Changing a nanobody against a DUF2007 domain

The target, a DUF2007 domain-containing protein from Thermoplasmata, has this sequence: MVYAIFRIEPSNAAKINDVLKDELANRQSVLTRDAGSLGMDGNALYFKVEGSEQGVERAAEILKENGGGVKMPESEAAAINRKIIEEEENAADGMGMIFG

The starting binder is a nanobody of 125 residues: QVQLVESGGGSVQAGGSLRLSCAASGNINFFLFMGWFRQGPGKEREGVASILISRDRTYYTDSVKGRFTISQDNAKNTIYLQMNSLKPEDTAMYFCAGAVNFGPASSGIEAFDYWGRGTQVTVSS

The predicted pose of the binder on its target:
Amino acid sequence: MVYAIFRIEPSNAAKINDVLKDELANRQSVLTRDAGSLGMDGNALYFKVEGSEQGVERAAEILKENGGGVKMPESEAAAINRKIIEEEENAADGMGMIFG
Amino acid sequence: QVQLVESGGGSVQAGGSLRLSCAASGNINFFLFMGWFRQGPGKEREGVASILISRDRTYYTDSVKGRFTISQDNAKNTIYLQMNSLKPEDTAMYFCAGAVNFGPASSGIEAFDYWGRGTQVTVSS
């Protein structure tokens, strides 16, 4: 399992659709979070793709080709990924308490 | 902004099945959770099932566990509720909902900011 995180300007949000339509890339786990949801400044979107190396690479190719987003460097991506994982874990715990 | 539209409601005899659909006008990976809520006559709206979109993890209220199944199709931006072994007590307006954020500061039904108009399910004895 590998992942990549792409910074997407809000004006380019629709370009994520090209990833989601692709038969290989759309088999990967995907998540889009805005900067505010992650406790970050600015209004950028962060698009995470996680799965096979081929699937993640396919998503990167699509976004490079359509100009939809910039693949984040490993250290910066890791920091954002930690925020995403923490949010998912907290949300899962809270939902489990409500529904059981 | 993203709109949620439910379909698949109707009338059915007890023991029957229905499948509800909720189509989103945008990408459902935008939501942390999507879910189904229901409101019966004279009752408060209650949670039925929810799904953590990014992890495909599901949650159910006790009264529907084993009978109802929530699922998603990311390519179609749609979630579903398969409702089996229906009982008269399941009669309600069923609402699709989405939550962008969920956590200590934004929890419970209040975390769900996106709502459909609902679809009626009526189960006769």

Both chains are numbered sequentially, without an antibody numbering scheme. Nothing here is measured: every structure and every effect on binding is a model's prediction.

The site joins a target strand, Ser29 to Arg33, with a helical stretch from Glu87 to Phe99. The binder's CDR1 loop lies along the strand, CDR2 meets the target's acidic Glu50 and Glu88 and the helix's greasy end, and CDR3 spans strand and helix. Each step alters the running best, initially the starting binder.

Is the Ser54Asp variant predicted to bind more strongly? No, far more weakly. In CDR2, Ser54 touches the target's Leu31 and hydrogen bonds to its Ser29 and Glu88. The variant has no reliable pose, plausibly because aspartate repels Glu88.

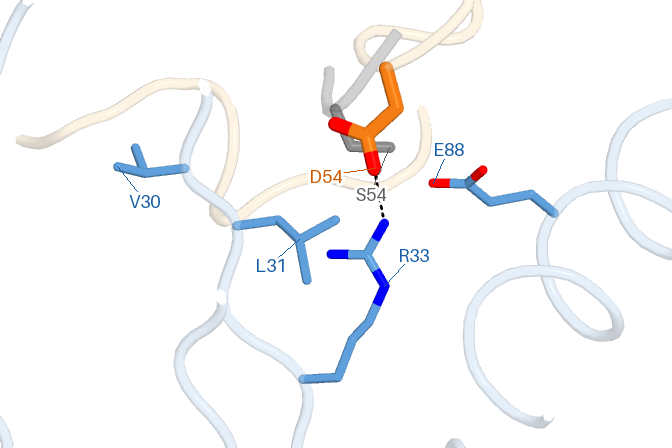
Ser54Asp by the target's Leu31 and Glu88, with the old side chain gray, the new one orange and target residues blue. Only one of the repeated predictions is pictured each time, with dashes for its possible hydrogen bonds; a bond that most other predictions lack is treated as absent in the text.

Does Phe30Leu make a better binder in the model? No, it is about the same. Phe30 in CDR1 only grazes the target's Thr32 and Arg33. Leucine rests against Thr32 and makes a backbone hydrogen bond to Arg33, but is not kept.

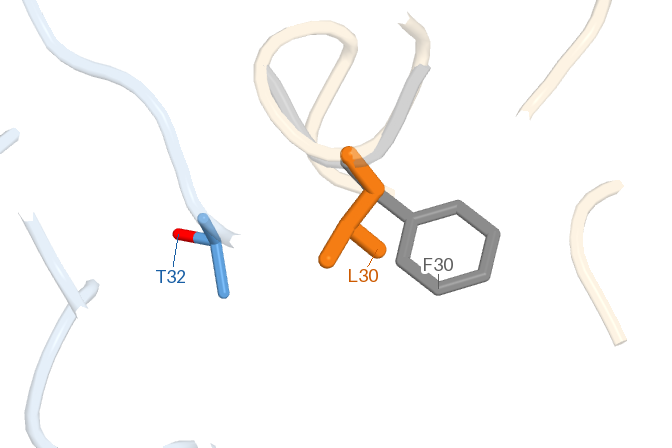
Phe30Leu beside the target's Thr32.

Is the Ser50Tyr + Ser54Thr variant predicted to lose affinity? Yes, a great deal, and no dependable pose emerges. In CDR2, Ser50 sits against the target's Met95 and Phe99, and Ser54 bonds to its Glu88. Either larger side chain might crowd the interface.

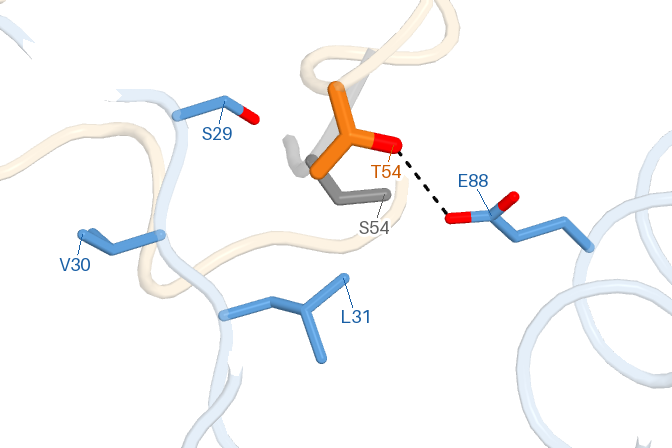
Ser54Thr near the target's Ser29, Leu31 and Glu88.

Does Tyr59Asp + Phe102Trp disrupt the modelled association? Yes, severely. Tyr59 in CDR2 bonds to the backbone of the target's Ala92 and covers its Met95, Gly96 and Phe99; aspartate retains only Phe99. In CDR3, tryptophan keeps Phe102's contacts with the target's Ala91, Gly94 and Ile98 but misses Met95. Uncovering that greasy surface may explain the loss.

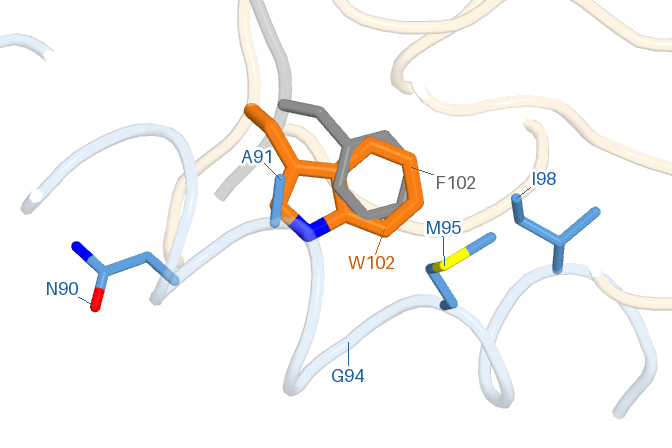
Phe102Trp by the target's Ala91, Gly94, Met95 and Ile98.

Is Arg57Met + Phe112Pro expected to strengthen binding? No, binding appears weaker. Arg57 in CDR2 just brushes the target's Ala92, while Phe112 in CDR3 lies against its Met95. Neither replacement holds a steady contact, and the binder's Asn101 loses its bond to the target's Arg33. Proline might distort CDR3, though neither change is tried alone.

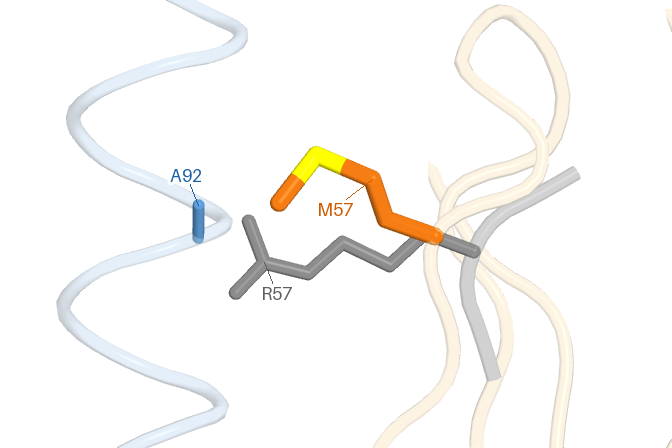
Arg57Met near the target's Ala92.

Does Phe102His improve the binder in the model? No, it is far worse, with no trustworthy pose. Phe102 covers the target's Ala91, Gly94, Met95 and Ile98, a nonpolar patch that probably suits a smaller, polar ring poorly.

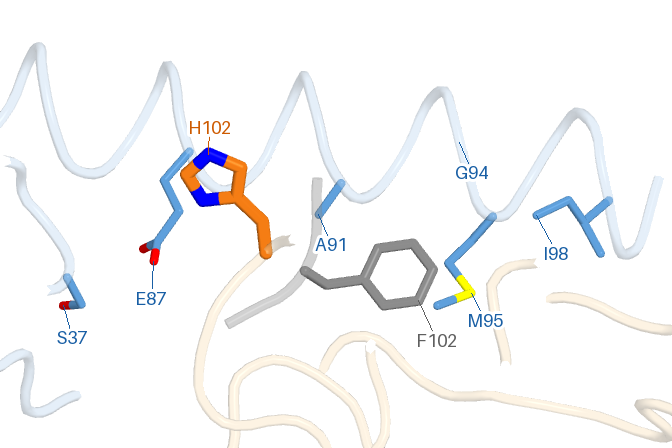
Phe102His facing the target's Ala91, Gly94, Met95 and Ile98.

Does the Asn29Tyr variant lose predicted affinity? Yes, a large amount. Asn29 in CDR1 touches the target's Val30 and bonds to its Thr32 through both backbone and side chain. Tyrosine keeps Val30 but neither bond, which suggests that its ring spoils the pairing with the strand.

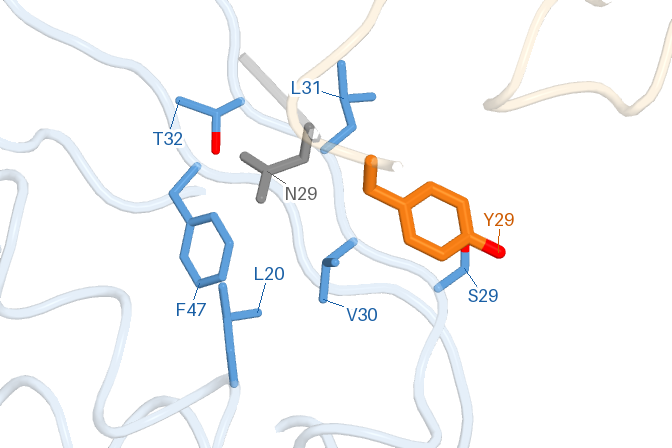
Asn29Tyr by the target's Val30 and Thr32.

Does Phe33Gly + Phe102Tyr disrupt the predicted association? No, it promotes it, and the pair becomes the running best. Phe33 in CDR1 meets the target's Ala91 and Met95, whereas glycine scarcely reaches Met95. Tyr102 shifts to the target's Asn90 and Ala91. The binder's Phe112 leaves Met95, but its framework Phe37 now touches the target's Phe99, and its Thr61 bonds to that residue backbone to backbone. Removing a ring may let the helix settle closer.

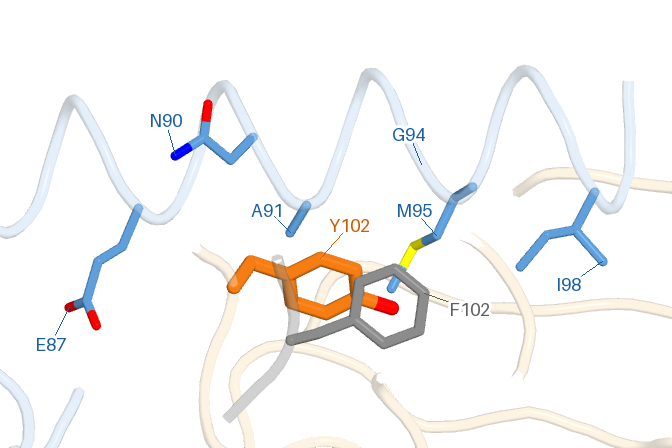
Phe102Tyr by the target's Asn90, Ala91 and Met95.

Is the Leu32Asn + Val100Asp variant predicted to bind more tightly? No, much more weakly. Leu32 in CDR1 nestles among the target's Leu31, Arg33, Glu87 and Ala91; asparagine keeps only Arg33. Aspartate in CDR3 loses Val100's backbone bond to Arg33, and the binder's Asn101 lets go of the target's Arg33 and Ser37. Lost packing and lost bonds could both contribute.

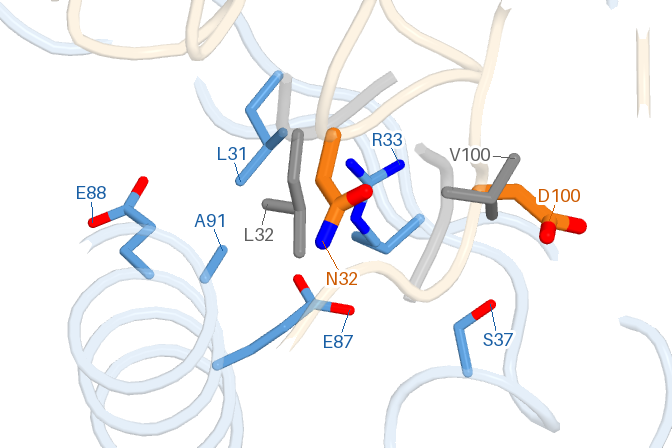
Leu32Asn + Val100Asp around the target's Arg33, Ser37 and Glu87.

Does Asn29Leu give a better binder, as modelled? No, a much worse one. Leucine keeps the target's Val30 and the backbone bond to its Thr32, and adds its Leu20. However, the side-chain bond to Thr32 goes, as does the bond from the binder's Asn27 to the target's Asn17. Greasy contact seems a poor substitute here.

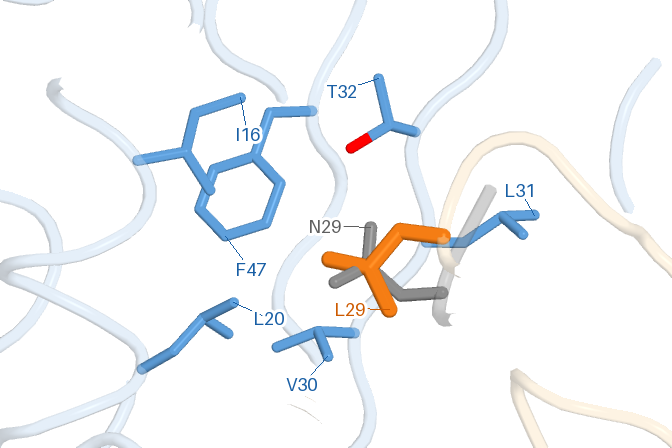
Asn29Leu near the target's Leu20, Val30 and Thr32.

Is Ile109Leu expected to cost affinity? No, affinity appears preserved. Both CDR3 side chains only skim the target's Ile98, so little is at stake, and isoleucine stays.

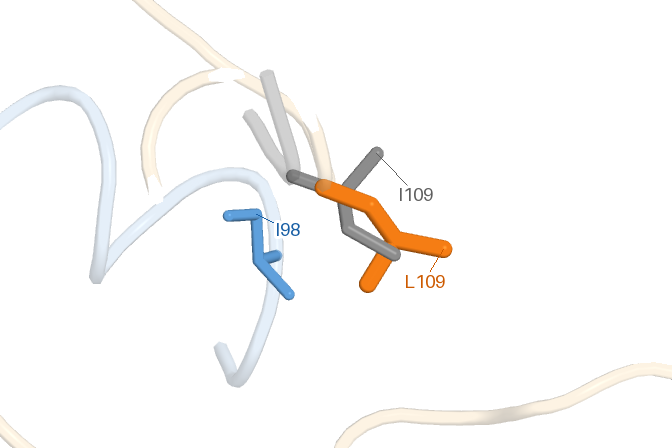
Ile109Leu beside the target's Ile98.

Does Phe30Ile + Ser54Gly disturb the computed association? No, it is about the same, and neither change is kept. Isoleucine preserves Phe30's backbone bond to the target's Arg33. Glycine gives up Ser54's bonds to the target's Ser29 and Glu88, while small contacts appear elsewhere, such as the binder's Leu52 with the target's Ala91. Those bonds may matter less than avoiding bulk or charge.

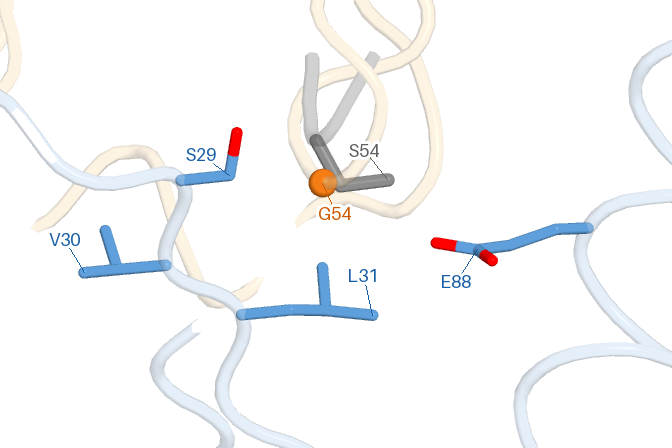
Ser54Gly near the target's Ser29, Leu31 and Glu88.

Is the Tyr102Phe variant predicted to bind more strongly? Yes, and it becomes the running best. Phenylalanine keeps the target's Asn90 and Ala91, regains its Met95 and adds a backbone bond to Asn90. The patch seems to prefer a ring without a hydroxyl. This reversal leaves Phe33Gly as the only difference from the start, so the earlier gain can be traced to glycine.

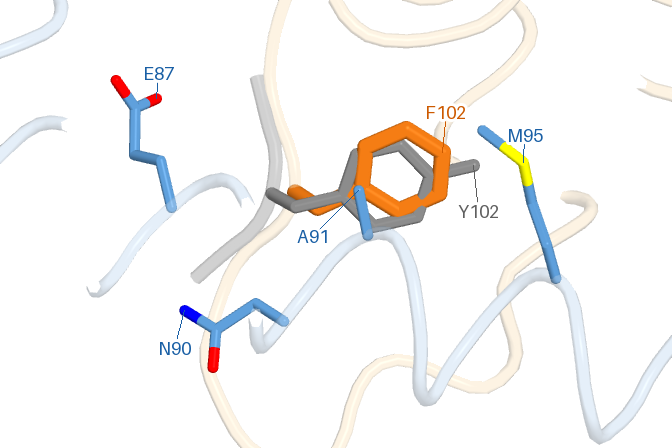
Tyr102Phe by the target's Asn90, Ala91 and Met95.

Does Asn29Asp make a better binder in the model? No, a worse one. Aspartate keeps the same contacts with the target's Val30 and Thr32, so these do not explain the result. The binder's Asn101 does lose its bond to the target's Arg33, perhaps an indirect effect of the new charge.

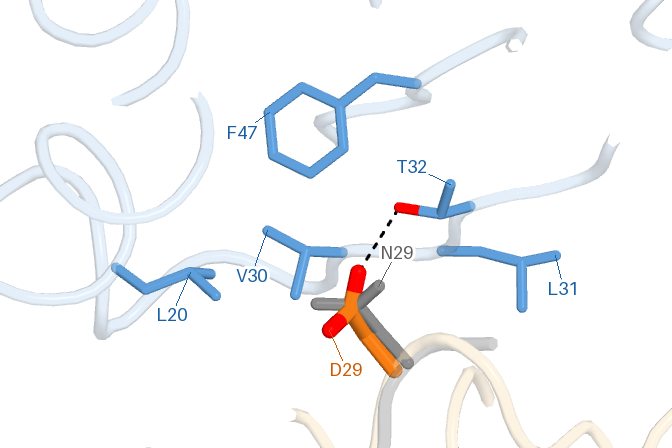
Asn29Asp by the target's Val30 and Thr32.

Does the Phe30Met + Leu32Phe variant lose computed affinity? Yes, heavily. Methionine keeps the backbone bond to the target's Arg33 but drops the contacts Phe30 now makes with its Thr32 and Leu45. Phe32 adds the target's Ile84 and Glu88 to leucine's contacts, yet the binder's Phe102 and Tyr59 lose the target's Met95 and Gly96, respectively. The larger ring may nudge the helix away, though its effect is not isolated.

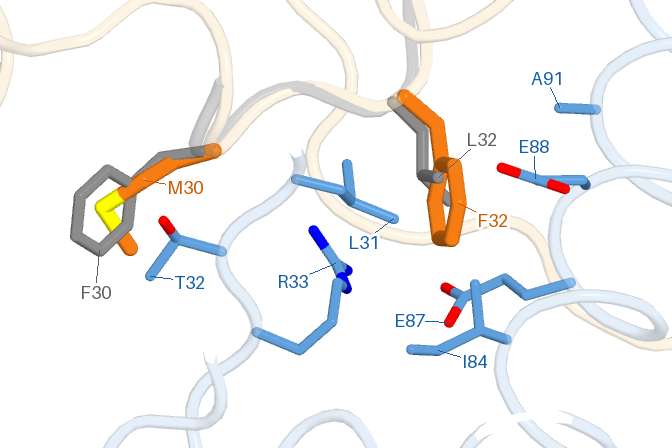
Phe30Met + Leu32Phe among the target's Thr32, Arg33, Ile84 and Glu88.

Does Phe30Ile disrupt the modelled association? No, it is essentially unaffected, and phenylalanine stays. Isoleucine loses the target's Thr32 and Leu45 but retains the backbone bond to its Arg33, so those side-chain contacts seem dispensable.

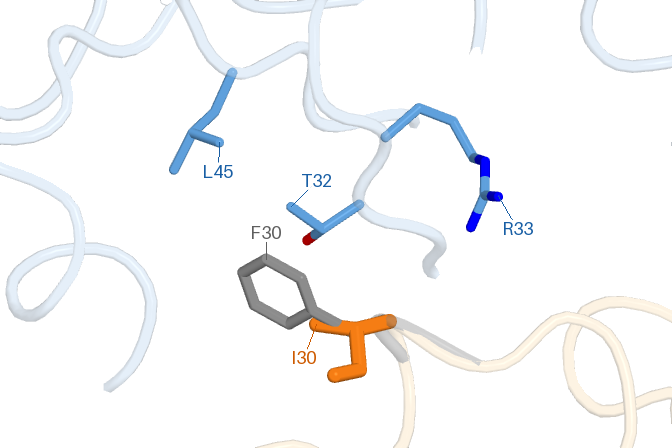
Phe30Ile near the target's Thr32, Arg33 and Leu45.

Is the Leu32Gln variant predicted to bind more strongly? No, far more weakly. Glutamine touches the target's Ala91 and Glu87 and bonds to the latter's backbone, but abandons leucine's contacts with the target's Leu31 and Arg33. A compact nonpolar side chain seems better at bridging strand and helix.

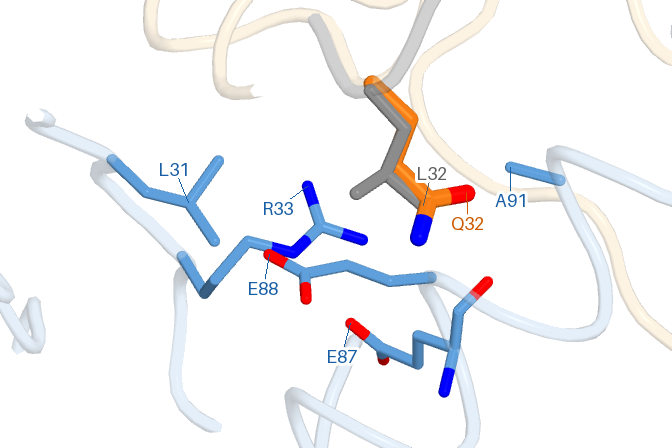
Leu32Gln among the target's Leu31, Arg33, Glu87 and Ala91.

The best design overall carries Phe33Gly alone. It is predicted to bind far better than the start, with a confidently modelled interface.

Its sequence is: QVQLVESGGGSVQAGGSLRLSCAASGNINFFLGMGWFRQGPGKEREGVASILISRDRTYYTDSVKGRFTISQDNAKNTIYLQMNSLKPEDTAMYFCAGAVNFGPASSGIEAFDYWGRGTQVTVSS

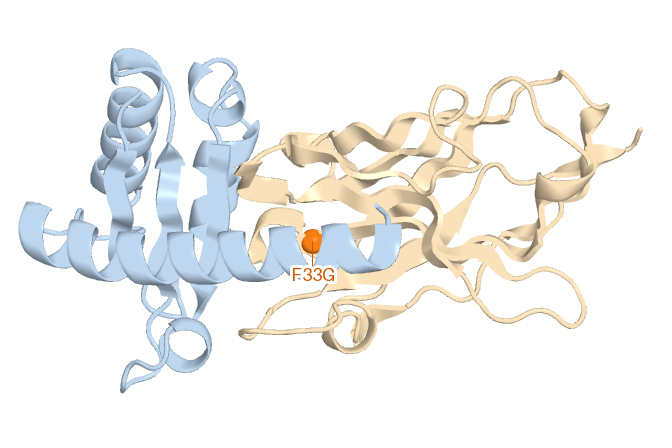
The final complex, with the target pale blue, the binder pale orange and the changed position marked by orange spheres.

What does this target want from a binder? Along its strand, the predictions favor a neutral, hydrogen-bonding Asn29 and a nonpolar Leu32 in the binder, with Val100 and Asn101 holding the target's Arg33. Against its helix, they favor a plain aromatic Phe102 and the room left by Gly33, while the binder's Tyr59, Phe37 and Phe112 cover the surface around the target's Phe99. Near the target's Glu88 they favor a small, uncharged residue at binder position 54, beside an Arg55 whose salt bridges to the target's Glu50 and Glu88 are retained but never probed.

Binder positions 30 and 109 appear to tolerate the aliphatic swaps tried singly. The predictions argue against aspartate at binder positions 29 and 54, greasy or bulky residues at 29, and polar ones at 32 and 102. The changes at 50, 57, 59, 100 and 112 fare poorly only as parts of pairs, so their separate effects remain uncertain.